The target was an anti-sigma factor antagonist from Streptomyces.

Target sequence: MGTTADLSQGYRVIRATGELDILTTPLLAGKLAEAQRGNRIPYLVADLTDVTFMDCTALGPLCTTRARCLDRTGWLRLVYSGRAVGLLLRAVDLTGAFPRYATVDAARQGVASAGCH

Starting binder sequence: PNQPPSWAAAGMTDEEKRRLIALSRRRRQFLLDEIAELRRRYGGRRPPEVEAEIRELQRFARKVQERIDILERALN

A model of the two together, with the target as the first chain:
């Protein structure tokens, strides 16, 4: 699983690939924590486009990071297109907290995908 | 509160394991309900893409059950 932060436009991108489970979630959690470090308002995009399976262990770090970003008037937005992430979020009623963004550009602009319901 | 989150089953508290099991059971039931809904909606004659979706949902449900089994064994 790989992650990358992009700081060029006042937001950061953390990318994950493959399976997010009990073995790989700690790397994601660490990158999310590092990306919100500092005094700047945290605007974070988690790019999960290439995540092929996500189990419930990944929800903790995502929810914790979202709450911390919101406390500092920022946001955490998720990019996903596959069914692995979307079906999990629906099953646990988190699609309101993590609406789907189709691309990183859509996420940084706040333009969520419509009509996927 | 000062401990890092446990992401390995062997490092998690029983409380954390039970919460994760509960969420995973909810997710598995959701996947099964989605499969049942697709079968009801399309009946016995389904487009190939719907059949592929059912197979993928079944695959996810099996993976989720494997995770539940691991966590349940770690409680004892």
């Amino acid at each position: 699983m790989g992650t990358t932060a992009d700081l060029s436009q006042g937001y950061r991108v953390i990318r994950a690939t493959g399976e997010l489970d009990i073995l790989t979630t700690p790397l994601l959690a660490g990158k999310l924590a590092e990306a919100q470090r500092g005094n700047r308002i945290p605007y974070l995009v988690a790019d999960l486009t290439d995540v092929t399976f996500m189990d419930c262990t990944a929800l903790g770090p995502l929810c914790t990071t979202r709450a911390r970003c919101l406390d500092r008037t920022g946001w955490l937005r998720l990019v996903y297109s596959g069914r692995a992430v979307g079906l999990l979020l629906r099953a646990v009623d988190l699609t309101g907290a993590f609406p789907r963004y189709a691309t990183v550009d859509a996420a940084r602009q706040g333009v969520a995908s419509a009509g996927c319901h | 509160p000062n401990q890092p989150p446990s992401w390995a089953a062997a490092g998690m508290t029983d409380e954390e394991k039970r919460r994760l099991i509960a969420l995973s059971r909810r997710r598995r039931q959701f996947l099964l309900d989605e499969i049942a809904e697709l079968r009801r909606r399309y009946g016995g004659r389904r487009p190939p893409e719907v059949e592929a979706e059912i197979r993928e949902l079944q695959r996810f449900a099996r993976k989720v059950q494997e995770r539940i089994d691991i966590l349940e064994r770690a409680l004892n």

All structures and outcomes described here came from computational prediction, and none was measured in an experiment.

The first mutant carried P5L in helix 1 of the binder, where the proline made no steady contact with the target. The mutation was predicted to be beneficial, and the mutant became the reference. L5 packed against target I22 and L23, suggesting that the longer nonpolar side chain reached a hydrophobic patch on this loop that proline had left uncovered.

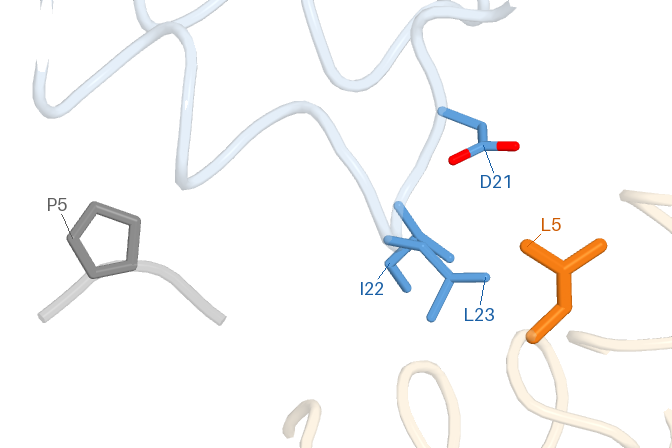
P5L near target D21, I22 and L23, with the old binder laid onto the new pose and, as in all close-ups, the old side chain gray, the new one orange and target residues blue. Each close-up shows one of several predicted models, with close polar atoms joined by dashes; the text follows the consensus of the predictions, so the two can differ.

L20Y, in binder helix 2, replaced a leucine that rested on target C56 and T57. It was predicted to be deleterious. Y20 kept those contacts and also packed against and hydrogen-bonded to target D55. Elsewhere, binder R59 gained a hydrogen bond to the backbone of target T52, and binder R67 met target F53. The added contacts did not explain the decline, although a rigid, partly polar ring may have fitted this site less well than leucine.

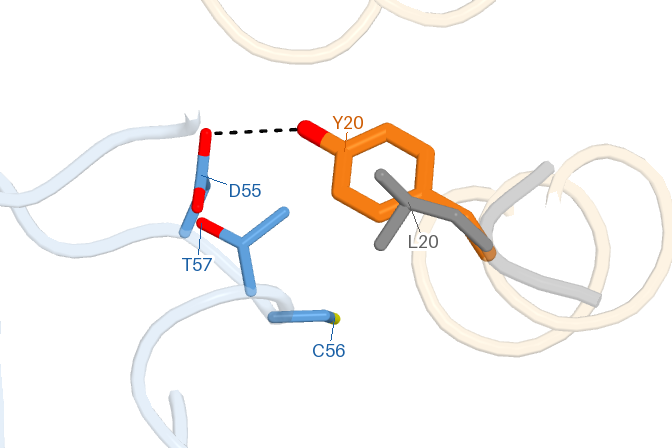
L20Y with target D55, C56 and T57.

The next mutant combined L57I and V64L in binder helix 3. L57 had touched target L87, and V64 had touched target F53. The pair was predicted to be strongly deleterious, and no reliable binding pose was obtained. Both mutations preserved nonpolar character, which pointed to a problem of shape, but this mutant alone could not show which was responsible.

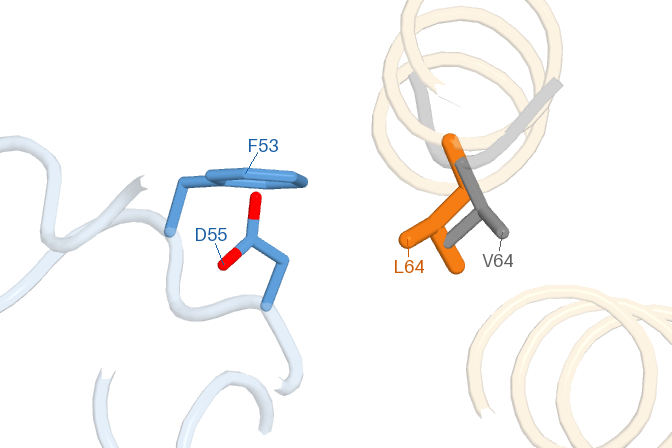
V64L with target F53 and D55.

F30M altered a residue in binder helix 2 that lay against R90 and A91 in a target helix. The prediction was deleterious. M30 retained both partners, while binder E34 gained a salt bridge to target R83, binder R67 contacted target F53, and binder F60 lost its contact with target L87. A flexible methionine probably covered this surface less effectively than a flat aromatic ring.

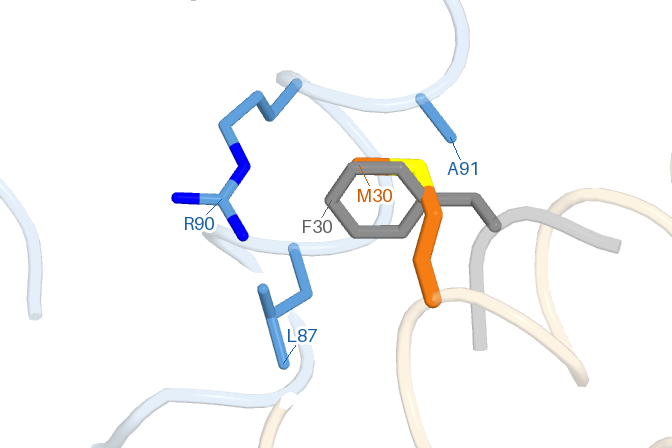
F30M with target L87, R90 and A91.

S24F changed a serine in binder helix 2 that only grazed target C56. This mutation was predicted to be strongly deleterious, and the binder could no longer be placed with confidence. The light contact of serine may have reflected a narrow gap with no room for a phenyl ring.

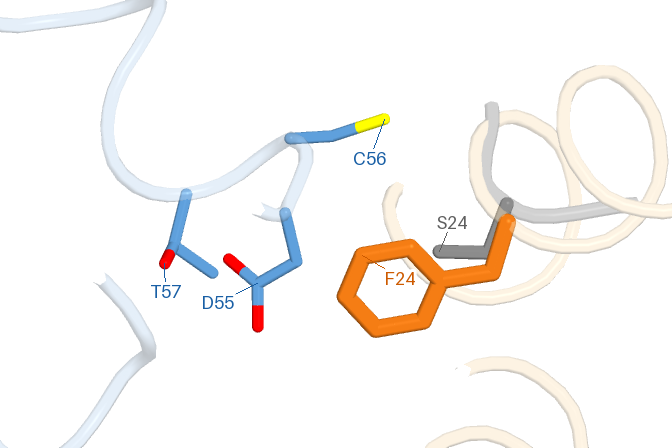
S24F with target D55, C56 and T57.

F30A removed the binder ring that rested on target R90 and A91. It was predicted to be deleterious and left the pose uncertain. A methyl group presumably could not replace the nonpolar surface that phenylalanine buried against the target helix.

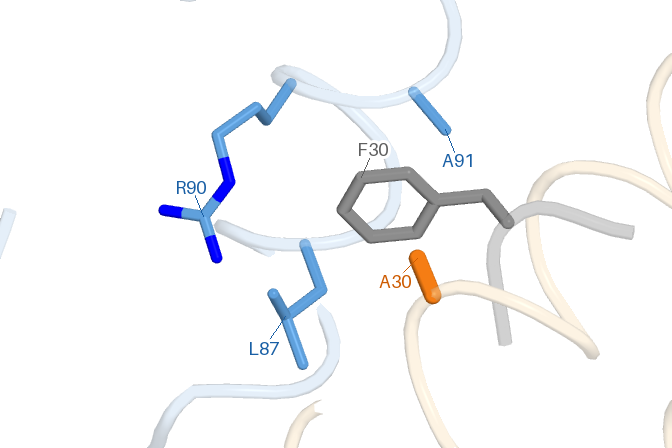
F30A with target L87, R90 and A91.

S24L and V64L were then introduced together, replacing the binder serine that brushed target C56 and the valine that contacted target F53. The combination was predicted to be strongly deleterious, with no dependable model of the complex. Either enlargement could have crowded the interface. Each position had already been altered in a poorly performing mutant, and their contributions here could not be separated.

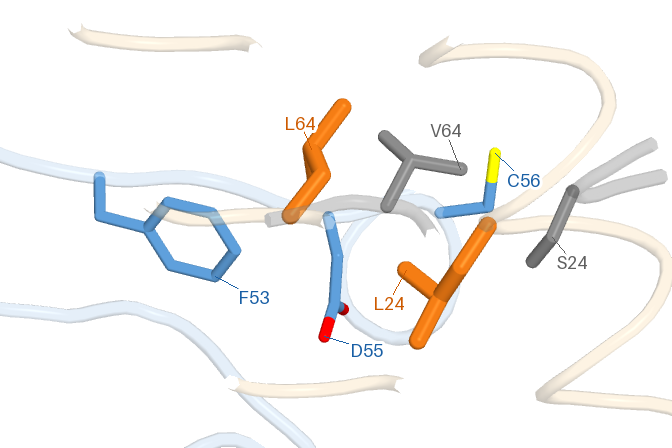
V64L and S24L with target F53, D55 and C56.

F30Y added a hydroxyl group to the binder ring lying on target R90 and A91. The mutation was predicted to be neutral and was not retained. Y30 preserved both contacts and formed a hydrogen bond to target R90. The shared ring seemed to be what mattered, and the new bond may only have repaid the cost of stripping water from the polar groups.

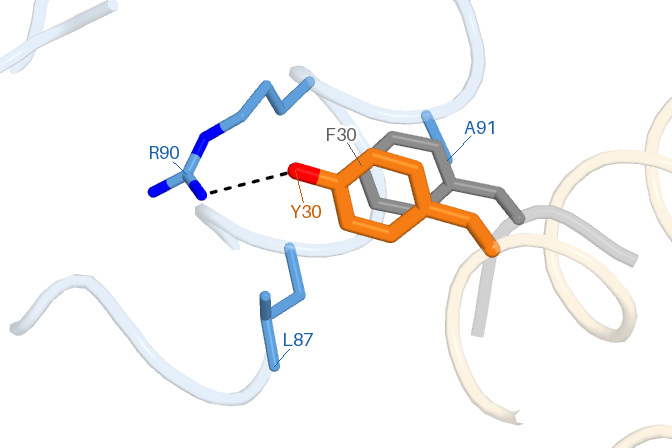
F30Y with target L87, R90 and A91.

In binder helix 3, L57F replaced the leucine that contacted target L87. Its predicted effect was neutral, so the reference was unchanged. F57 touched target R83 as well as L87. The site apparently had room for a larger hydrophobic side chain but offered no net reward for it.

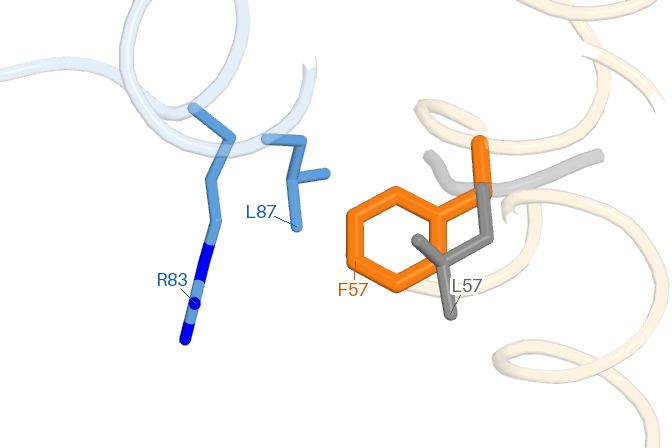
L57F with target R83 and L87.

L57I was next tested alone, again replacing the binder leucine next to target L87. It was predicted to be strongly beneficial and joined P5L in the reference. I57 still contacted target L87, while target F53 gained a contact with binder R67 and lost one with binder F60. These changes did not readily explain so large a gain, since the R67 contact had also appeared with L20Y and F30M. Branching closer to the backbone may have improved the local fit. The result also implicated V64L in the poor outcome of the earlier L57I and V64L pair.

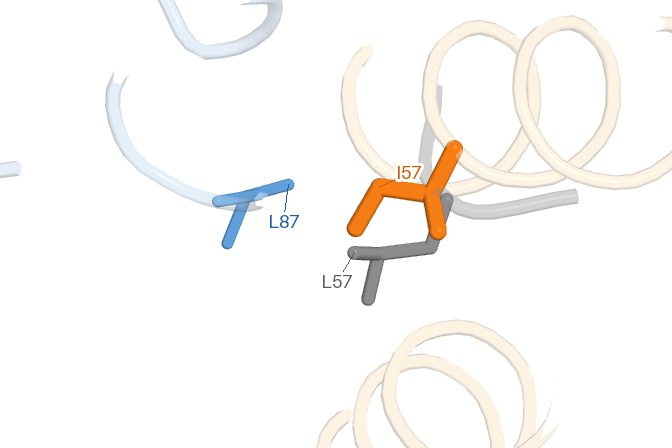
L57I with target L87.

L71F, farther along binder helix 3, changed a leucine with no persistent target contact. The mutation was predicted to be deleterious. F71 made only marginal contact with target I22, perhaps too little to compensate for accommodating a bulkier residue at the edge of the interface.

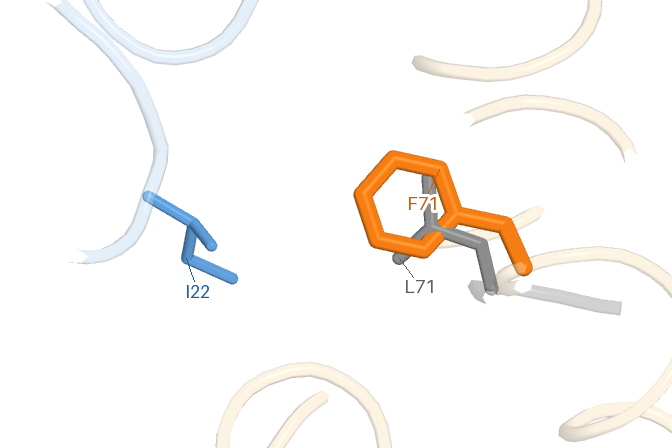
L71F with target I22.

L23Y replaced a leucine in binder helix 2 that sat against target C56. The mutant was predicted to be strongly deleterious and yielded no trustworthy pose. As with binder positions 20 and 24, the surface around target C56 appeared to accommodate an aromatic ring poorly, possibly because the two proteins approached closely there.

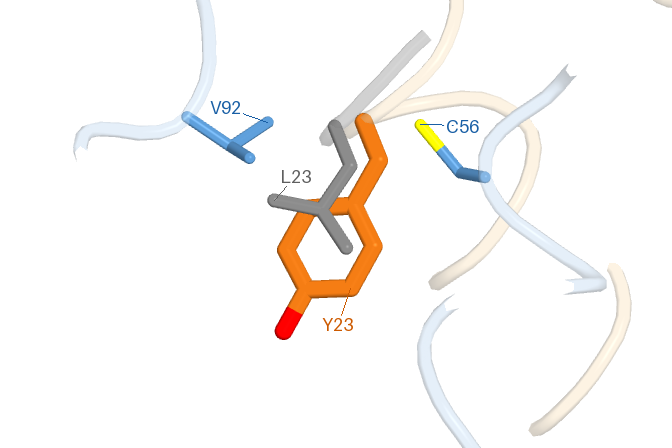
L23Y with target C56 and V92.

F30W enlarged the binder ring that contacted target R90 and A91. This substitution was predicted to be deleterious, even though W30 kept both partners and also reached target L87. Taken with the methionine, alanine and tyrosine mutants, the result suggested a preference for a single six-membered ring, with neither size nor hydrophobicity sufficient on its own.

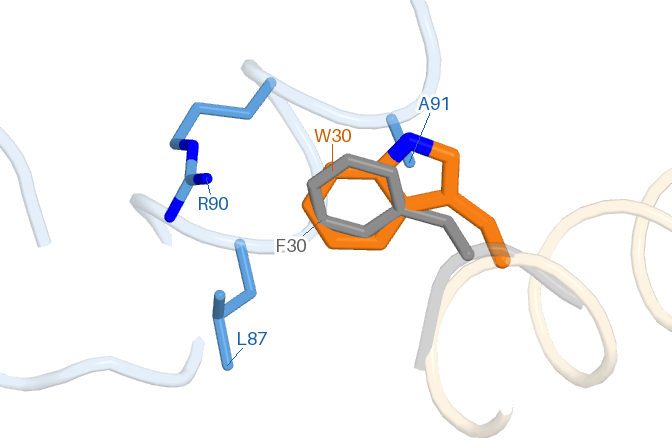
F30W with target L87, R90 and A91.

L20E put an acidic residue in place of the binder leucine covering target C56 and T57. It was predicted to be strongly deleterious, and the binding mode became uncertain. Glutamate would have removed nonpolar packing and brought a negative charge near target D55. Both substitutions at this position were thus consistent with a need for an aliphatic side chain.

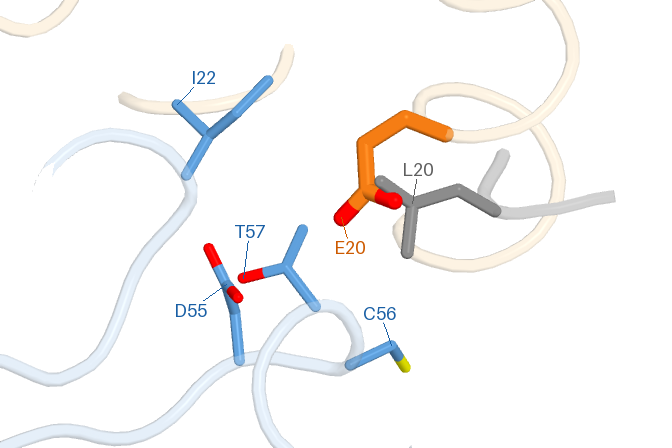
L20E with target I22, D55, C56 and T57.

E56K reversed the charge of a residue in binder helix 3 that packed against target R83 and formed a salt bridge with it. The prediction for this mutant was deleterious. K56 had no stable contact with the target, most likely because lysine could not pair with the arginine and was repelled by it.

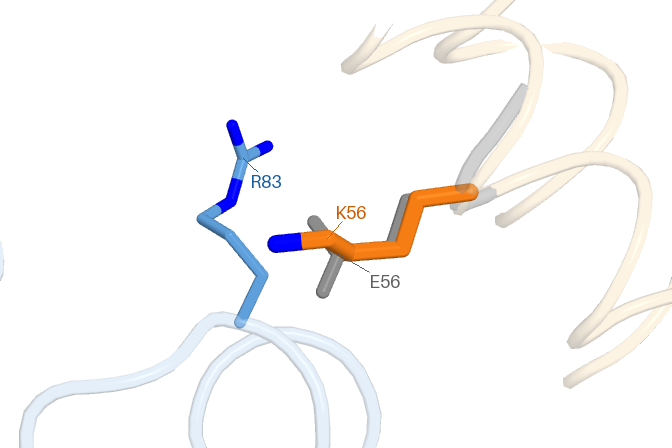
E56K with target R83.

Another mutant paired S6A in binder helix 1 with E53Q in helix 3. S6 had no steady target contact, whereas E53 lay against target R83 and formed a salt bridge to it. Together the mutations were predicted to be beneficial, and both entered the reference. A6 remained out of steady contact, and Q53 kept the packing on target R83 without the salt bridge. Alanine may have stabilized helix 1, or the charge at position 53 may have been redundant beside binder E56. Neither mutation was tested alone, so neither could be credited.

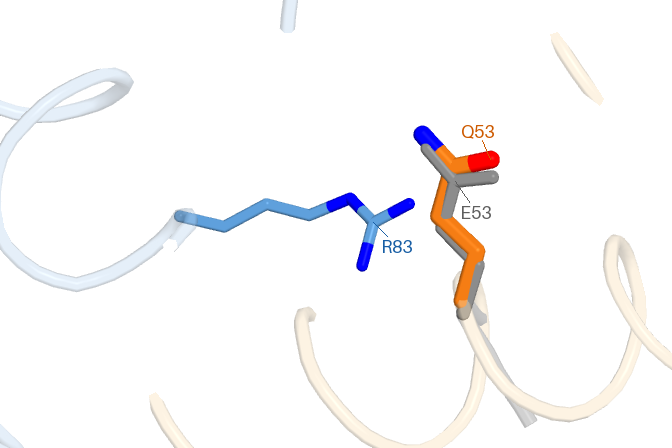
E53Q with target R83.

R27Q, in binder helix 2, replaced an arginine that hydrogen-bonded to the backbone of target M54 and packed against target L88. It was predicted to be beneficial and was carried forward. Q27 maintained both interactions, and neighboring binder R26 gained a hydrogen bond to the backbone of target A91. Glutamine plausibly satisfied the same backbone group without placing a long, charged side chain next to a hydrophobic residue.

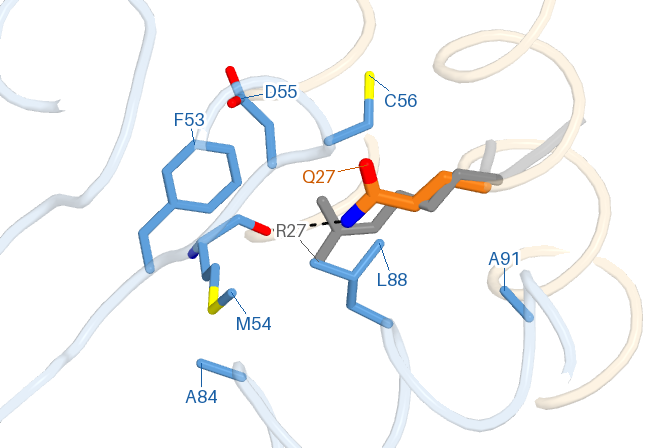
R27Q with target F53, M54, D55, C56, A84, L88 and A91.

A10R changed an alanine in binder helix 1 that had no lasting contact with the target. The mutation was predicted to be neutral and was not kept. R10 also failed to engage the target, as would be expected for a position facing solvent.

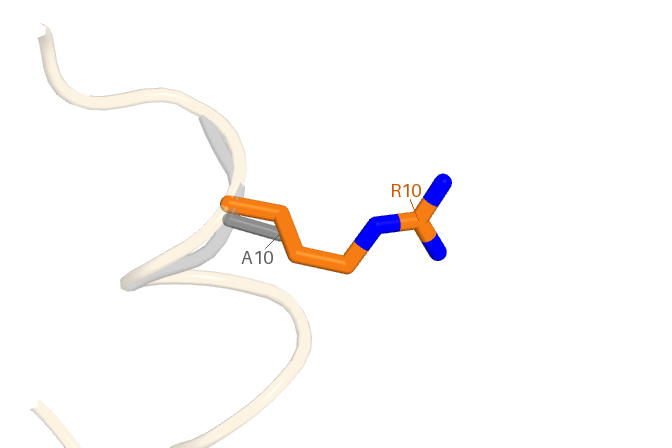
A10R, with no target residue close enough to be drawn.

L71F was introduced again, now on the reference containing S6A, R27Q and E53Q, where binder L71 still lacked a steady target contact. This time it was predicted to be neutral, and it was not adopted. F71 packed against target I22, which it had previously only skimmed. The fuller contact may have offset the cost of the larger side chain, but it brought no net gain.

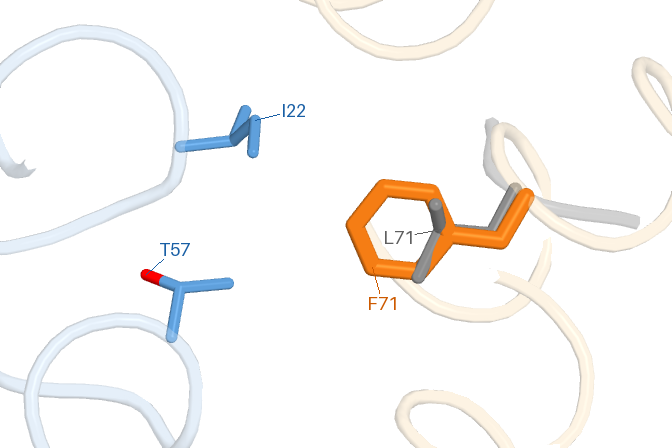
L71F with target I22 and T57.

The best design overall was the reference carrying P5L, S6A, R27Q, E53Q and L57I. It was predicted to be far better than the starting binder, and its interface was modelled with confidence.

Final binder sequence: PNQPLAWAAAGMTDEEKRRLIALSRRQRQFLLDEIAELRRRYGGRRPPEVEAQIREIQRFARKVQERIDILERALN

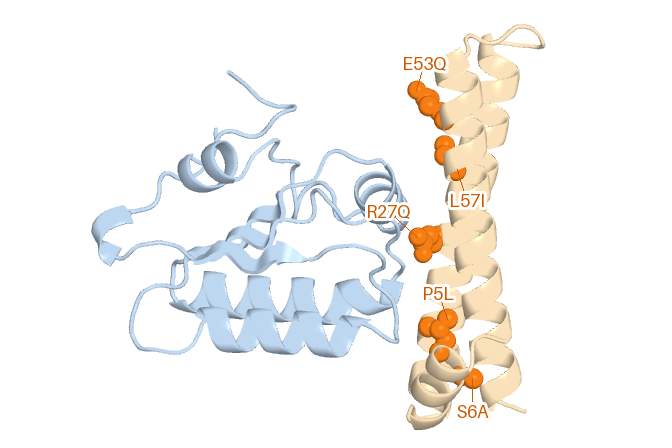
The whole final complex, with the target pale blue, the binder pale orange and the side chains that differ from the start shown as orange spheres.

Overall, the predictions favored closely fitted nonpolar side chains bordered by polar contacts. Target I22 and L23 were covered by binder P4, L5 and A8, with leucine preferred over proline at position 5. Target C56 and T57 favored leucine at binder positions 20 and 23 and a small residue at 24. Target L87 was contacted by binder F30, L31, E34 and I57. Isoleucine was clearly preferred at 57, and position 30, which also covered target R90 and A91, called for phenylalanine or tyrosine. Binder F60 lay against target R83 and A84, while valine appeared to be the better size at binder position 64, against target F53.

Among the polar positions, the predictions favored glutamine over arginine at binder position 27 for hydrogen bonding to the target M54 backbone, and glutamate over lysine at 56 opposite target R83. The final model also paired binder R26 with target D93, binder E34 with target R90, binder K63 with target E19, and binder R67 with target E19, D21 and D55. These four binder residues were never mutated, so their individual importance remained untested.

The predictions disfavored aromatic side chains at binder positions 20, 23 and 24, an acid at 20, and alanine, methionine or tryptophan at 30. They also argued against a positive charge at 56 and, by inference from the double mutants, leucine at 64. Additional contacts did not reliably improve a design, and the modelled gains came instead from covering a free hydrophobic patch and adjusting the shape or charge of residues already at the interface.